Designing a minibinder against a tail protein

Target tail protein (possibly a single domain): MGFGADIRRASQKVLVQTSEQAKKVVVKFTENVIQDTPVKTGRTKGGWRSSIGAPYATETIRLDPTGEMAKAEARVIARKLPNDKDWTFYFSNLTPYAGKLEFLGWSQQAPNGMVRINVAKLPMLIRQAIAEGKL

Starting binder: EDRLEVTIEYNKKTKELSVRITSNDKEVAELAFEYFLPLLMSLNKDGKRIKITFDVVVDDDDDDEDEPED

Predicted structure:
Amino acid sequence: MGFGADIRRASQKVLVQTSEQAKKVVVKFTENVIQDTPVKTGRTKGGWRSSIGAPYATETIRLDPTGEMAKAEARVIARKLPNDKDWTFYFSNLTPYAGKLEFLGWSQQAPNGMVRINVAKLPMLIRQAIAEGKL
Amino acid sequence: EDRLEVTIEYNKKTKELSVRITSNDKEVAELAFEYFLPLLMSLNKDGKRIKITFDVVVDDDDDDEDEPED
């Protein structure tokens, strides 16, 4: 087989880029979810917490009407994810109505939720993460 | 206590990026599974290097005692 060297090179390139690109996808995804979360006082946006090791176990009561506190945390935590092994990123919201906002259309600001619409965008977010990593 | 949790996992060996949504609201979890299955199948078609899996997990421990009173 004359392509053995090319196959090894492509696999190594994908592994490194895929780990870094997966972290960029995490950041883009969480930023979009936070942005699309309904806002009145900022309690629900502020309820988004990012972590490694374990999800937050108690509700975070903070007002974050722009979502910038939650977004900044997601960026910091995602940057801590390793590039050379498996990882888990936790993104949780324990605000009392978060699940109903997502699935039951309780707010006109997000009639189709904030998580599922961004899951549908994942192919675009992956392409964006690849393009940004090359620049 | 109501909870919406998104767990995002990366497996370096398989190159799979998995997204899991957890809710302790039984009604929400049932609707989410039926709604998201076709979407996940479409996303996985293009994700040969990054696979994306969506699961819904229902926490059953307290749902009878957490039902609203009528």

All structures here are computed, and the effect of each substitution is inferred from prediction rather than measured.

Step 1. The Arg3Gln + Tyr10Gln + Phe36Trp + Ile50Thr variant is predicted to bind less strongly than the starting design, our first template. No reliable placement emerges, so new contacts cannot be read. Among the side chains replaced, Tyr10 lies against target Thr18, Ser19, Ala22 and Trp87, a surface glutamine probably covers less well.

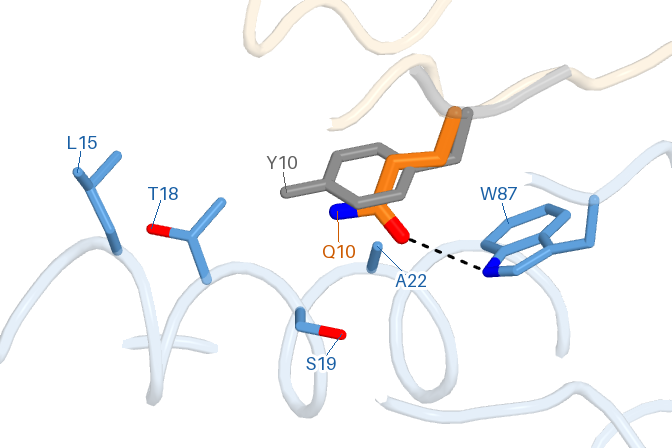
Tyr10Gln near target Thr18, Ser19, Ala22 and Trp87, with the old side chain gray, the new one orange and target residues blue. Here and below, any dashes link polar atoms that lie close in one sampled model; the description keeps to bonds found in a majority of the models.

Step 2. With Val6Ile + Tyr10Phe + Lys15Leu + Ile52Leu, predicted binding moves upward, and this becomes the template. In the binder's first strand, Ile6 adds target Trp48 to valine's contacts, and Phe10 adds target Leu15. The binder's own Leu15 also meets that leucine, while Leu52 reaches target Val119. Broader nonpolar contact plausibly helps, but the binder also shifts, and no substitution can be credited alone.

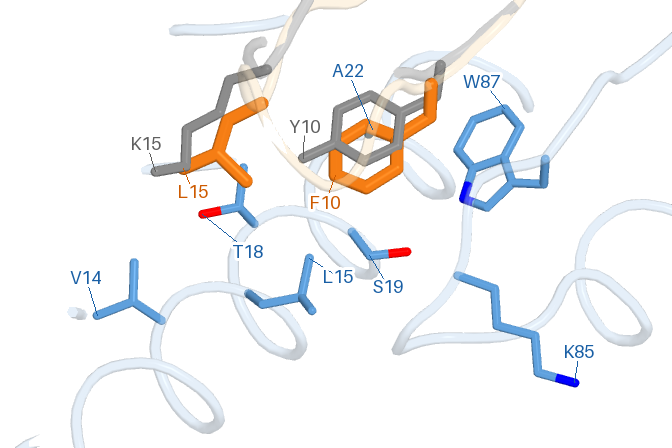
Tyr10Phe and Lys15Leu near target Val14, Leu15, Thr18 and Trp87.

Step 3. Glu5Arg + Ile8Phe tightens the modelled hold on the target, and both are carried forward. Arg5 stays against target Pro55 and Ser92, and now hydrogen-bonds to Ser92 and the Tyr56 backbone, as suits a long hydrogen-bond donor. Phe8 extends isoleucine's contact with target Val26 and Phe29 to Phe89, placing a ring among aromatic neighbours.

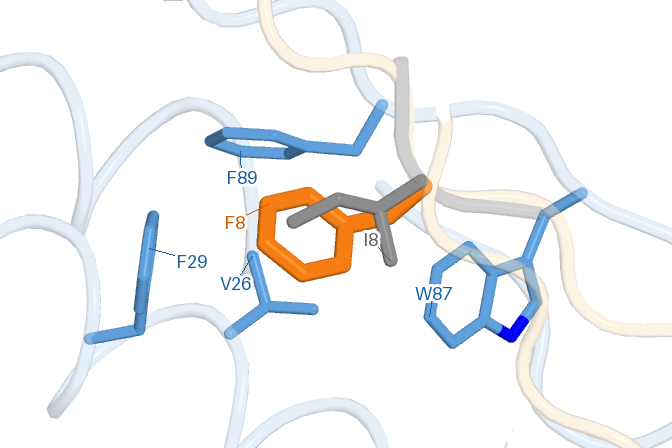
Ile8Phe among target Val26, Phe29, Trp87 and Phe89.

Step 4. Predicted binding is impaired by Leu4Ala + Arg49Tyr, so the template stays. Ala4 keeps the backbone hydrogen bond to target Asn93 but loses leucine's contact with Glu102, probably because it is too short. In a binder loop, Tyr49 meets target Val14, whereas arginine only grazes Thr18 and Gln21. Binder Arg5 also loses its bond to target Ser92.

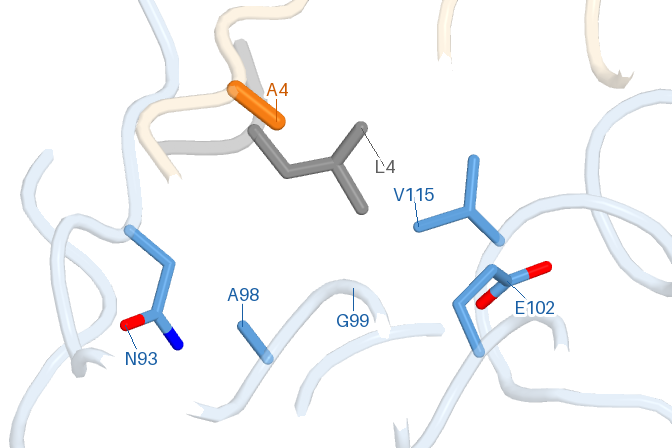
Leu4Ala near target Asn93, Ala98, Glu102 and Val115.

Step 5. The Ile6Val + Phe10Tyr + Asn11Arg + Ile50Thr variant is expected to bind less strongly than the template and is set aside. The binder shifts: Val6 trades target Trp48 for Phe91, Tyr10 loses target Leu15, and Thr50 leaves target Ile126. Arg11 gains a salt bridge to target Asp86, which apparently cannot make up for the reduced nonpolar contact.

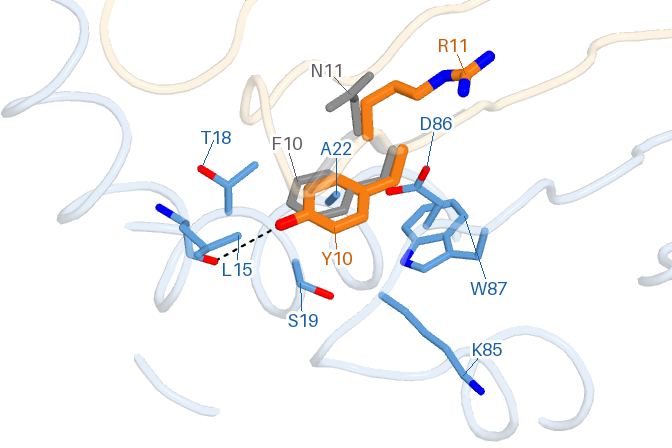
Phe10Tyr and Asn11Arg near target Leu15, Thr18, Asp86 and Trp87.

Step 6. For Arg3Ser + Phe8Tyr + Val19Ala + Arg49Tyr, predicted binding moves downward, and the template stands. Ser3 still touches target Leu94, and Tyr8 keeps phenylalanine's partners. Ala19 gives up a marginal contact with target Leu122, and Tyr49 only brushes Thr18. These small differences explain little, though the Tyr8 hydroxyl may be unwelcome in nonpolar surroundings.

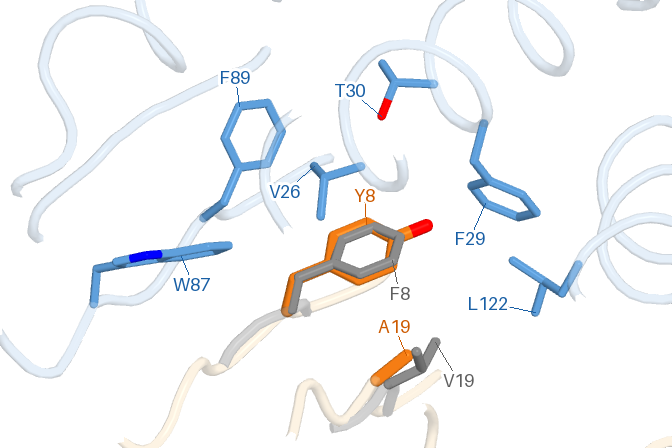
Phe8Tyr and Val19Ala near target Val26, Phe29, Phe89 and Leu122.

Step 7. Glu9Leu + Val28Ile + Leu31Val + Leu52Gln loosens the computed hold and is not kept. In the binder's helix, Ile28 adds target Leu104 and Val31 retains Phe103. However, the binder shifts, Leu9 sits less firmly against target Thr88 than glutamate does, and Gln52 loses a light touch on Leu122. The cause is not isolated.

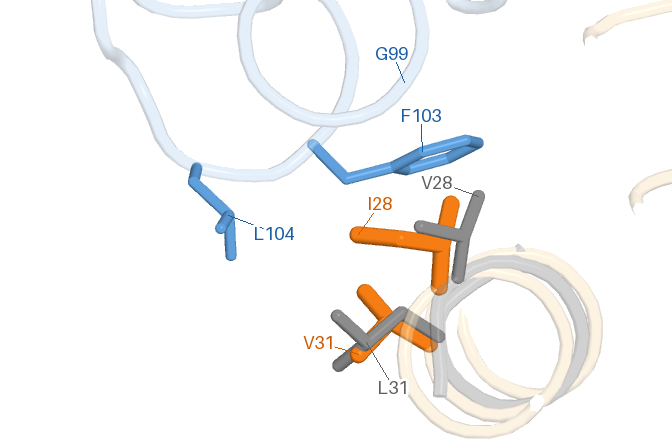
Val28Ile and Leu31Val beside target Gly99, Phe103 and Leu104.

Step 8. Modelled binding is greatly impaired by Leu17Tyr + Tyr35Asp, and the template is retained. The variant has no dependable position on the target. In the template, second-strand Leu17 fits against target Ala22, Val25 and Trp87, and helical Tyr35 lies on target Arg116. Tyrosine may crowd the first site, while aspartate removes the ring from the second.

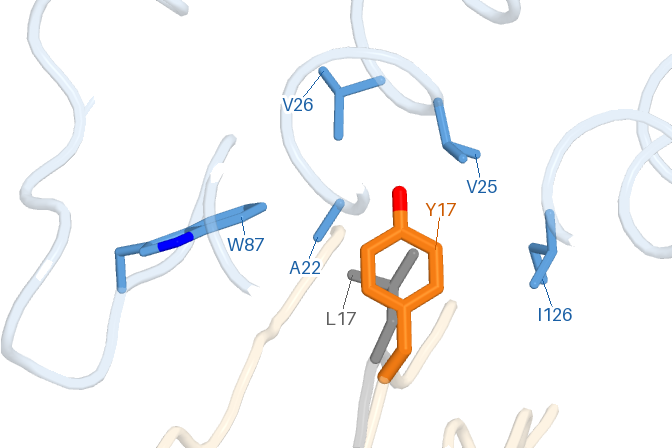
Leu17Tyr near target Ala22, Val25 and Trp87.

Step 9. The Asp2Glu + Ala32Phe variant is predicted to bind more strongly and becomes the template. Alanine touches only target Phe103, but Phe32 spreads from the helix over Glu102, Phe103, Val115 and Arg116, plausibly filling unused space. Glu2 exchanges a contact with target Pro96 and a salt bridge to Lys100 for a hydrogen bond to the Gly99 backbone. Either substitution may contribute.

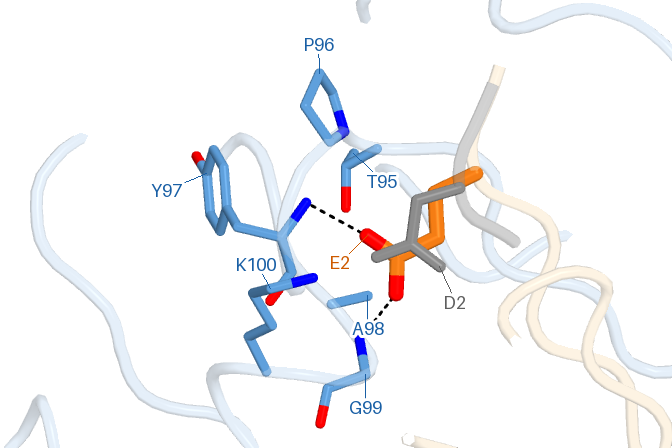
Asp2Glu beside target Pro96, Gly99 and Lys100.

Step 10. Arg3Tyr + Leu4Ile + Gly47Ile + Arg49Asn sends predicted binding upward, and all four enter the template. Tyr3 stays on target Leu94, and Ile4 adds Ala98. Where glycine makes no steady contact, Ile47 reaches from the third strand to target Pro123, Ile126 and Arg127. Asn49 leaves target Ile130 and hydrogen-bonds to Thr18 and Gln21. These gains seem to outweigh the new proximity of binder Lys45 to the like-charged target Arg127.

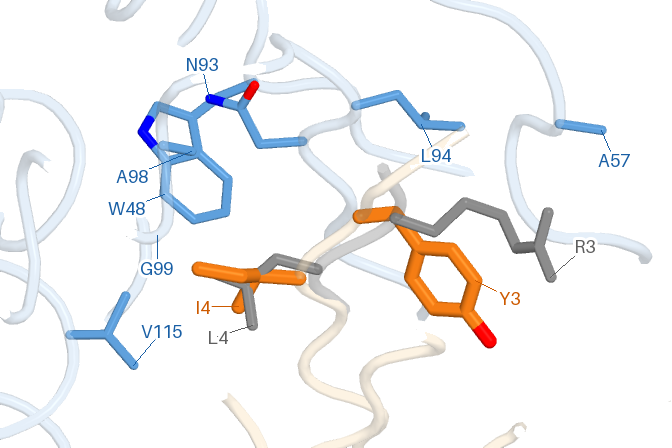
Leu4Ile and Arg3Tyr near target Asn93, Leu94 and Ala98.

Step 11. Phe10Met + Asn11Lys + Lys12Tyr + Leu15Trp makes the modelled hold much looser and is discarded. Met10 keeps only target Trp87 from phenylalanine's broad patch. Lys11 meets target Asp86, but Tyr12 loses target Leu15 and Lys85. Trp15 moves from target Thr18 to Val16, Ala22, Val25 and Ile126 as the binder shifts. Its bulk may displace binder Leu17, which leaves target Ala22.

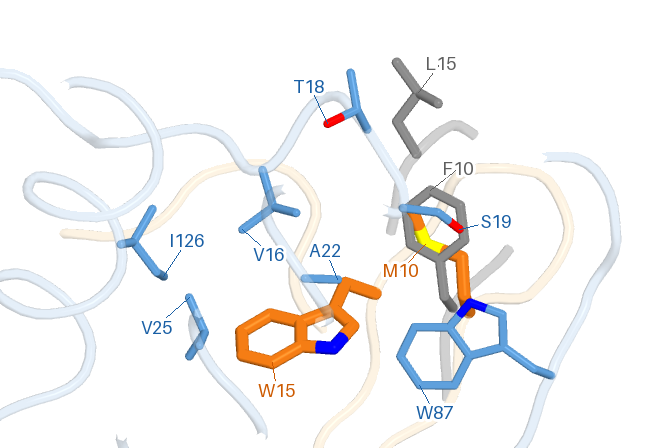
Phe10Met and Leu15Trp near target Thr18, Ala22, Val25 and Trp87.

Step 12. Predicted binding is severely impaired by Arg5Lys + Leu17Gln, so neither is kept. Lys5 preserves the charge but loses the hydrogen bonds to target Tyr56 and Ser92, suggesting that arginine's shape matters. Gln17 bonds to the backbone of target Val14 and Ala22 but abandons Val25, and the binder shifts. Polar bonds seem a poor replacement for leucine's nonpolar fit.

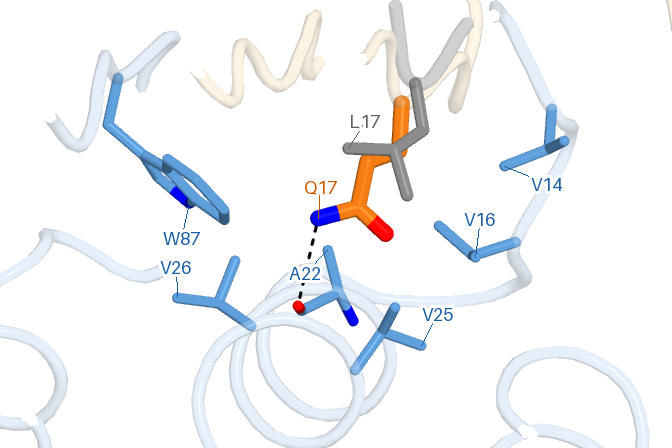
Leu17Gln near target Val14, Ala22 and Val25.

Step 13. The Ile6Val + Phe36Val variant is expected to bind far less strongly than the template, which stays. Val6 keeps target Phe29 but loses Trp48 and Val115. On the helix, Val36 leaves target Arg116 and hardly reaches Val119. Both substitutions remain hydrophobic, so the likely problem is insufficient size.

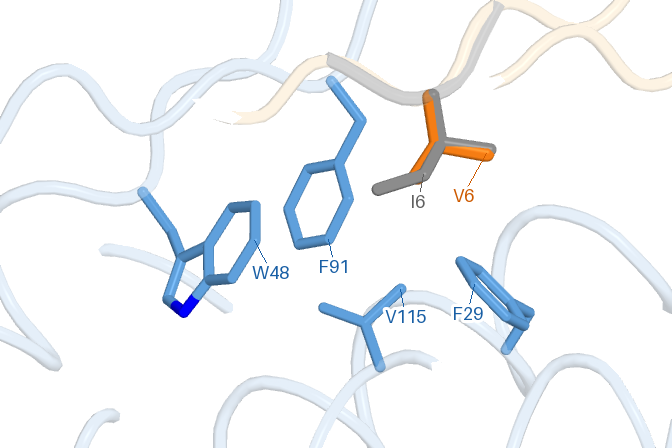
Ile6Val among target Phe29, Trp48, Phe91 and Val115.

Step 14. With Arg5Gly + Glu9Lys + Leu17Val + Leu52His, predicted binding falls sharply, and the template stands. Gly5 forfeits arginine's hydrogen bonds and its contact with target Pro55; glycine also tends to destabilize strands. Val17 no longer reaches target Val25, and His52 leaves Pro123 and Ile126. Lys9 keeps target Thr88, so the other three are likelier causes.

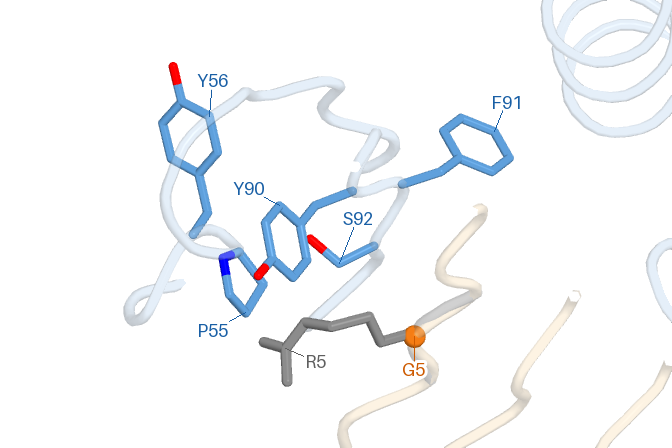
Arg5Gly near target Pro55, Tyr56 and Ser92.

Step 15. Tyr3Trp + Leu52Glu loosens the computed hold and is not adopted. Trp3 still meets target Leu94, and Glu52 still meets Pro123 and Ile126, so the contacts do not explain the decline. A charge against this nonpolar patch may be costly, consistent with the declines accompanying glutamine and histidine at the same fourth-strand position.

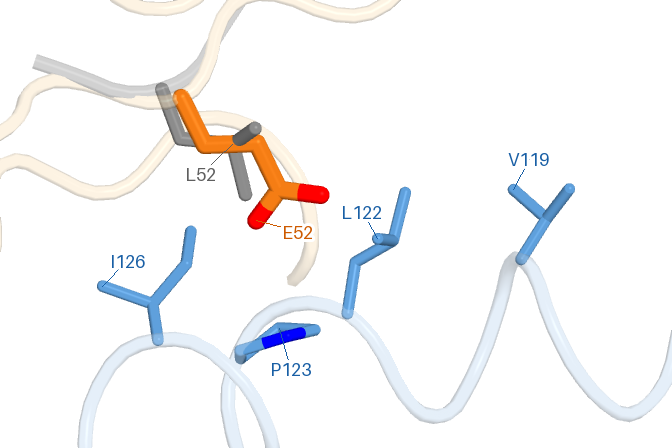
Leu52Glu near target Val119, Leu122, Pro123 and Ile126.

Step 16. Predicted binding is essentially unchanged by Phe8Leu + Lys12Ala + Leu31Lys + Ile50Leu, and the template is retained. Each keeps its target partners: Val26, Phe29 and Phe89 for Leu8; Leu15, Lys85 and Asp86 for Ala12; Phe103 for Lys31; and Thr18 and Ile126 for Leu50. Unless opposing effects cancel, position 8 needs no ring and position 12 no charge.

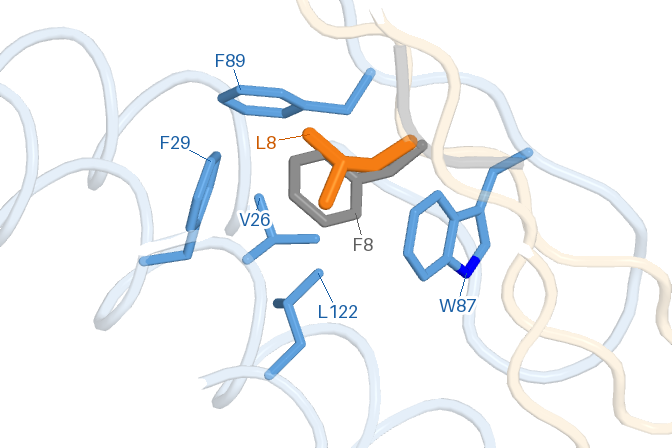
Phe8Leu among target Val26, Phe29 and Phe89.

Step 17. The Phe10Val + Leu17Met variant is predicted to bind far less strongly and is set aside. Val10 stays with target Trp87 but loses Leu15, Thr18, Ser19 and Ala22. Met17 keeps leucine's partners and adds target Ile126. The contacts therefore point to the missing ring, as in step 11, though methionine's effect is not separated.

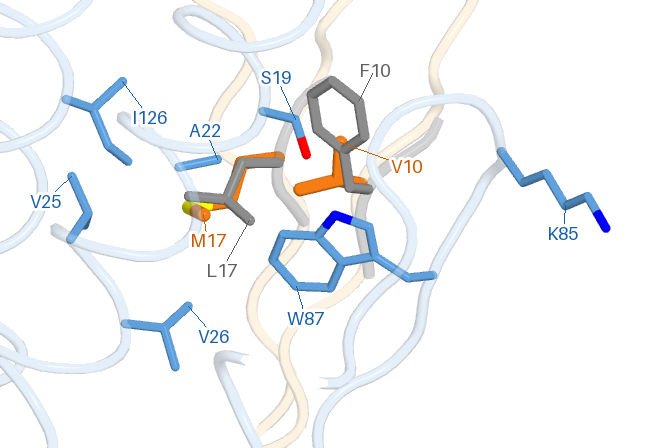
Phe10Val and Leu17Met near target Ser19, Ala22, Val25 and Trp87.

The best design is the template from step 10, combining steps 2, 3, 9 and 10. It is predicted to bind far more strongly than the starting design, with a confidently modelled interface.

Final binder: EEYIRITFEFNKKTLELSVRITSNDKEVAELFFEYFLPLLMSLNKDIKNIKLTFDVVVDDDDDDEDEPED

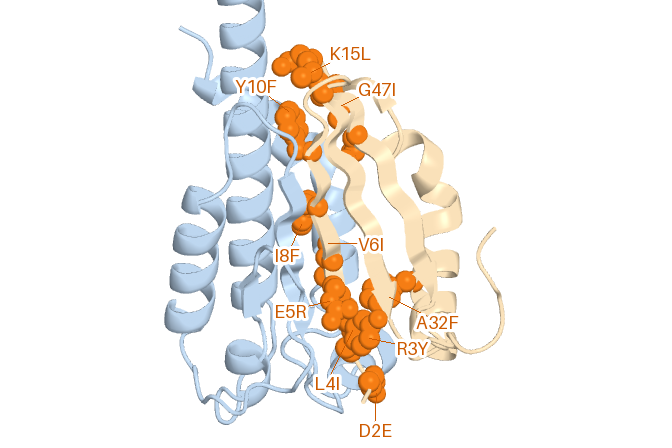
The final complex, with the target pale blue, the binder pale orange and side chains that differ from the start as orange spheres.

What does this target want? The predictions favor a binder strand whose positions 4, 6, 8 and 10 form backbone hydrogen bonds with target Asn93, Phe91, Phe89 and Trp87. Their side chains are best nonpolar: isoleucine at 4 and 6, phenylalanine or leucine at 8, and phenylalanine at 10. Alongside them, binder Leu17 covers target Ala22 and Val25.

From the helix, the predictions favor aromatic rings at 32, 35 and 36 around target Arg116 and its nonpolar neighbours. They also favor isoleucine or leucine at 47, 50 and 52 around target Ile126. The preferred polar side chains make specific hydrogen bonds: Arg5 to target Tyr56 and Ser92, and Asn49 to target Thr18 and Gln21. Binder positions 12 and 31 appear more tolerant.

The predictions argue against shrinking binder positions 4, 6, 10 or 36, adding hydroxyls at 8 or 10, placing polar groups at 50 or 52, and replacing Arg5 or Leu17. Because every step combines substitutions, each preference remains an inference.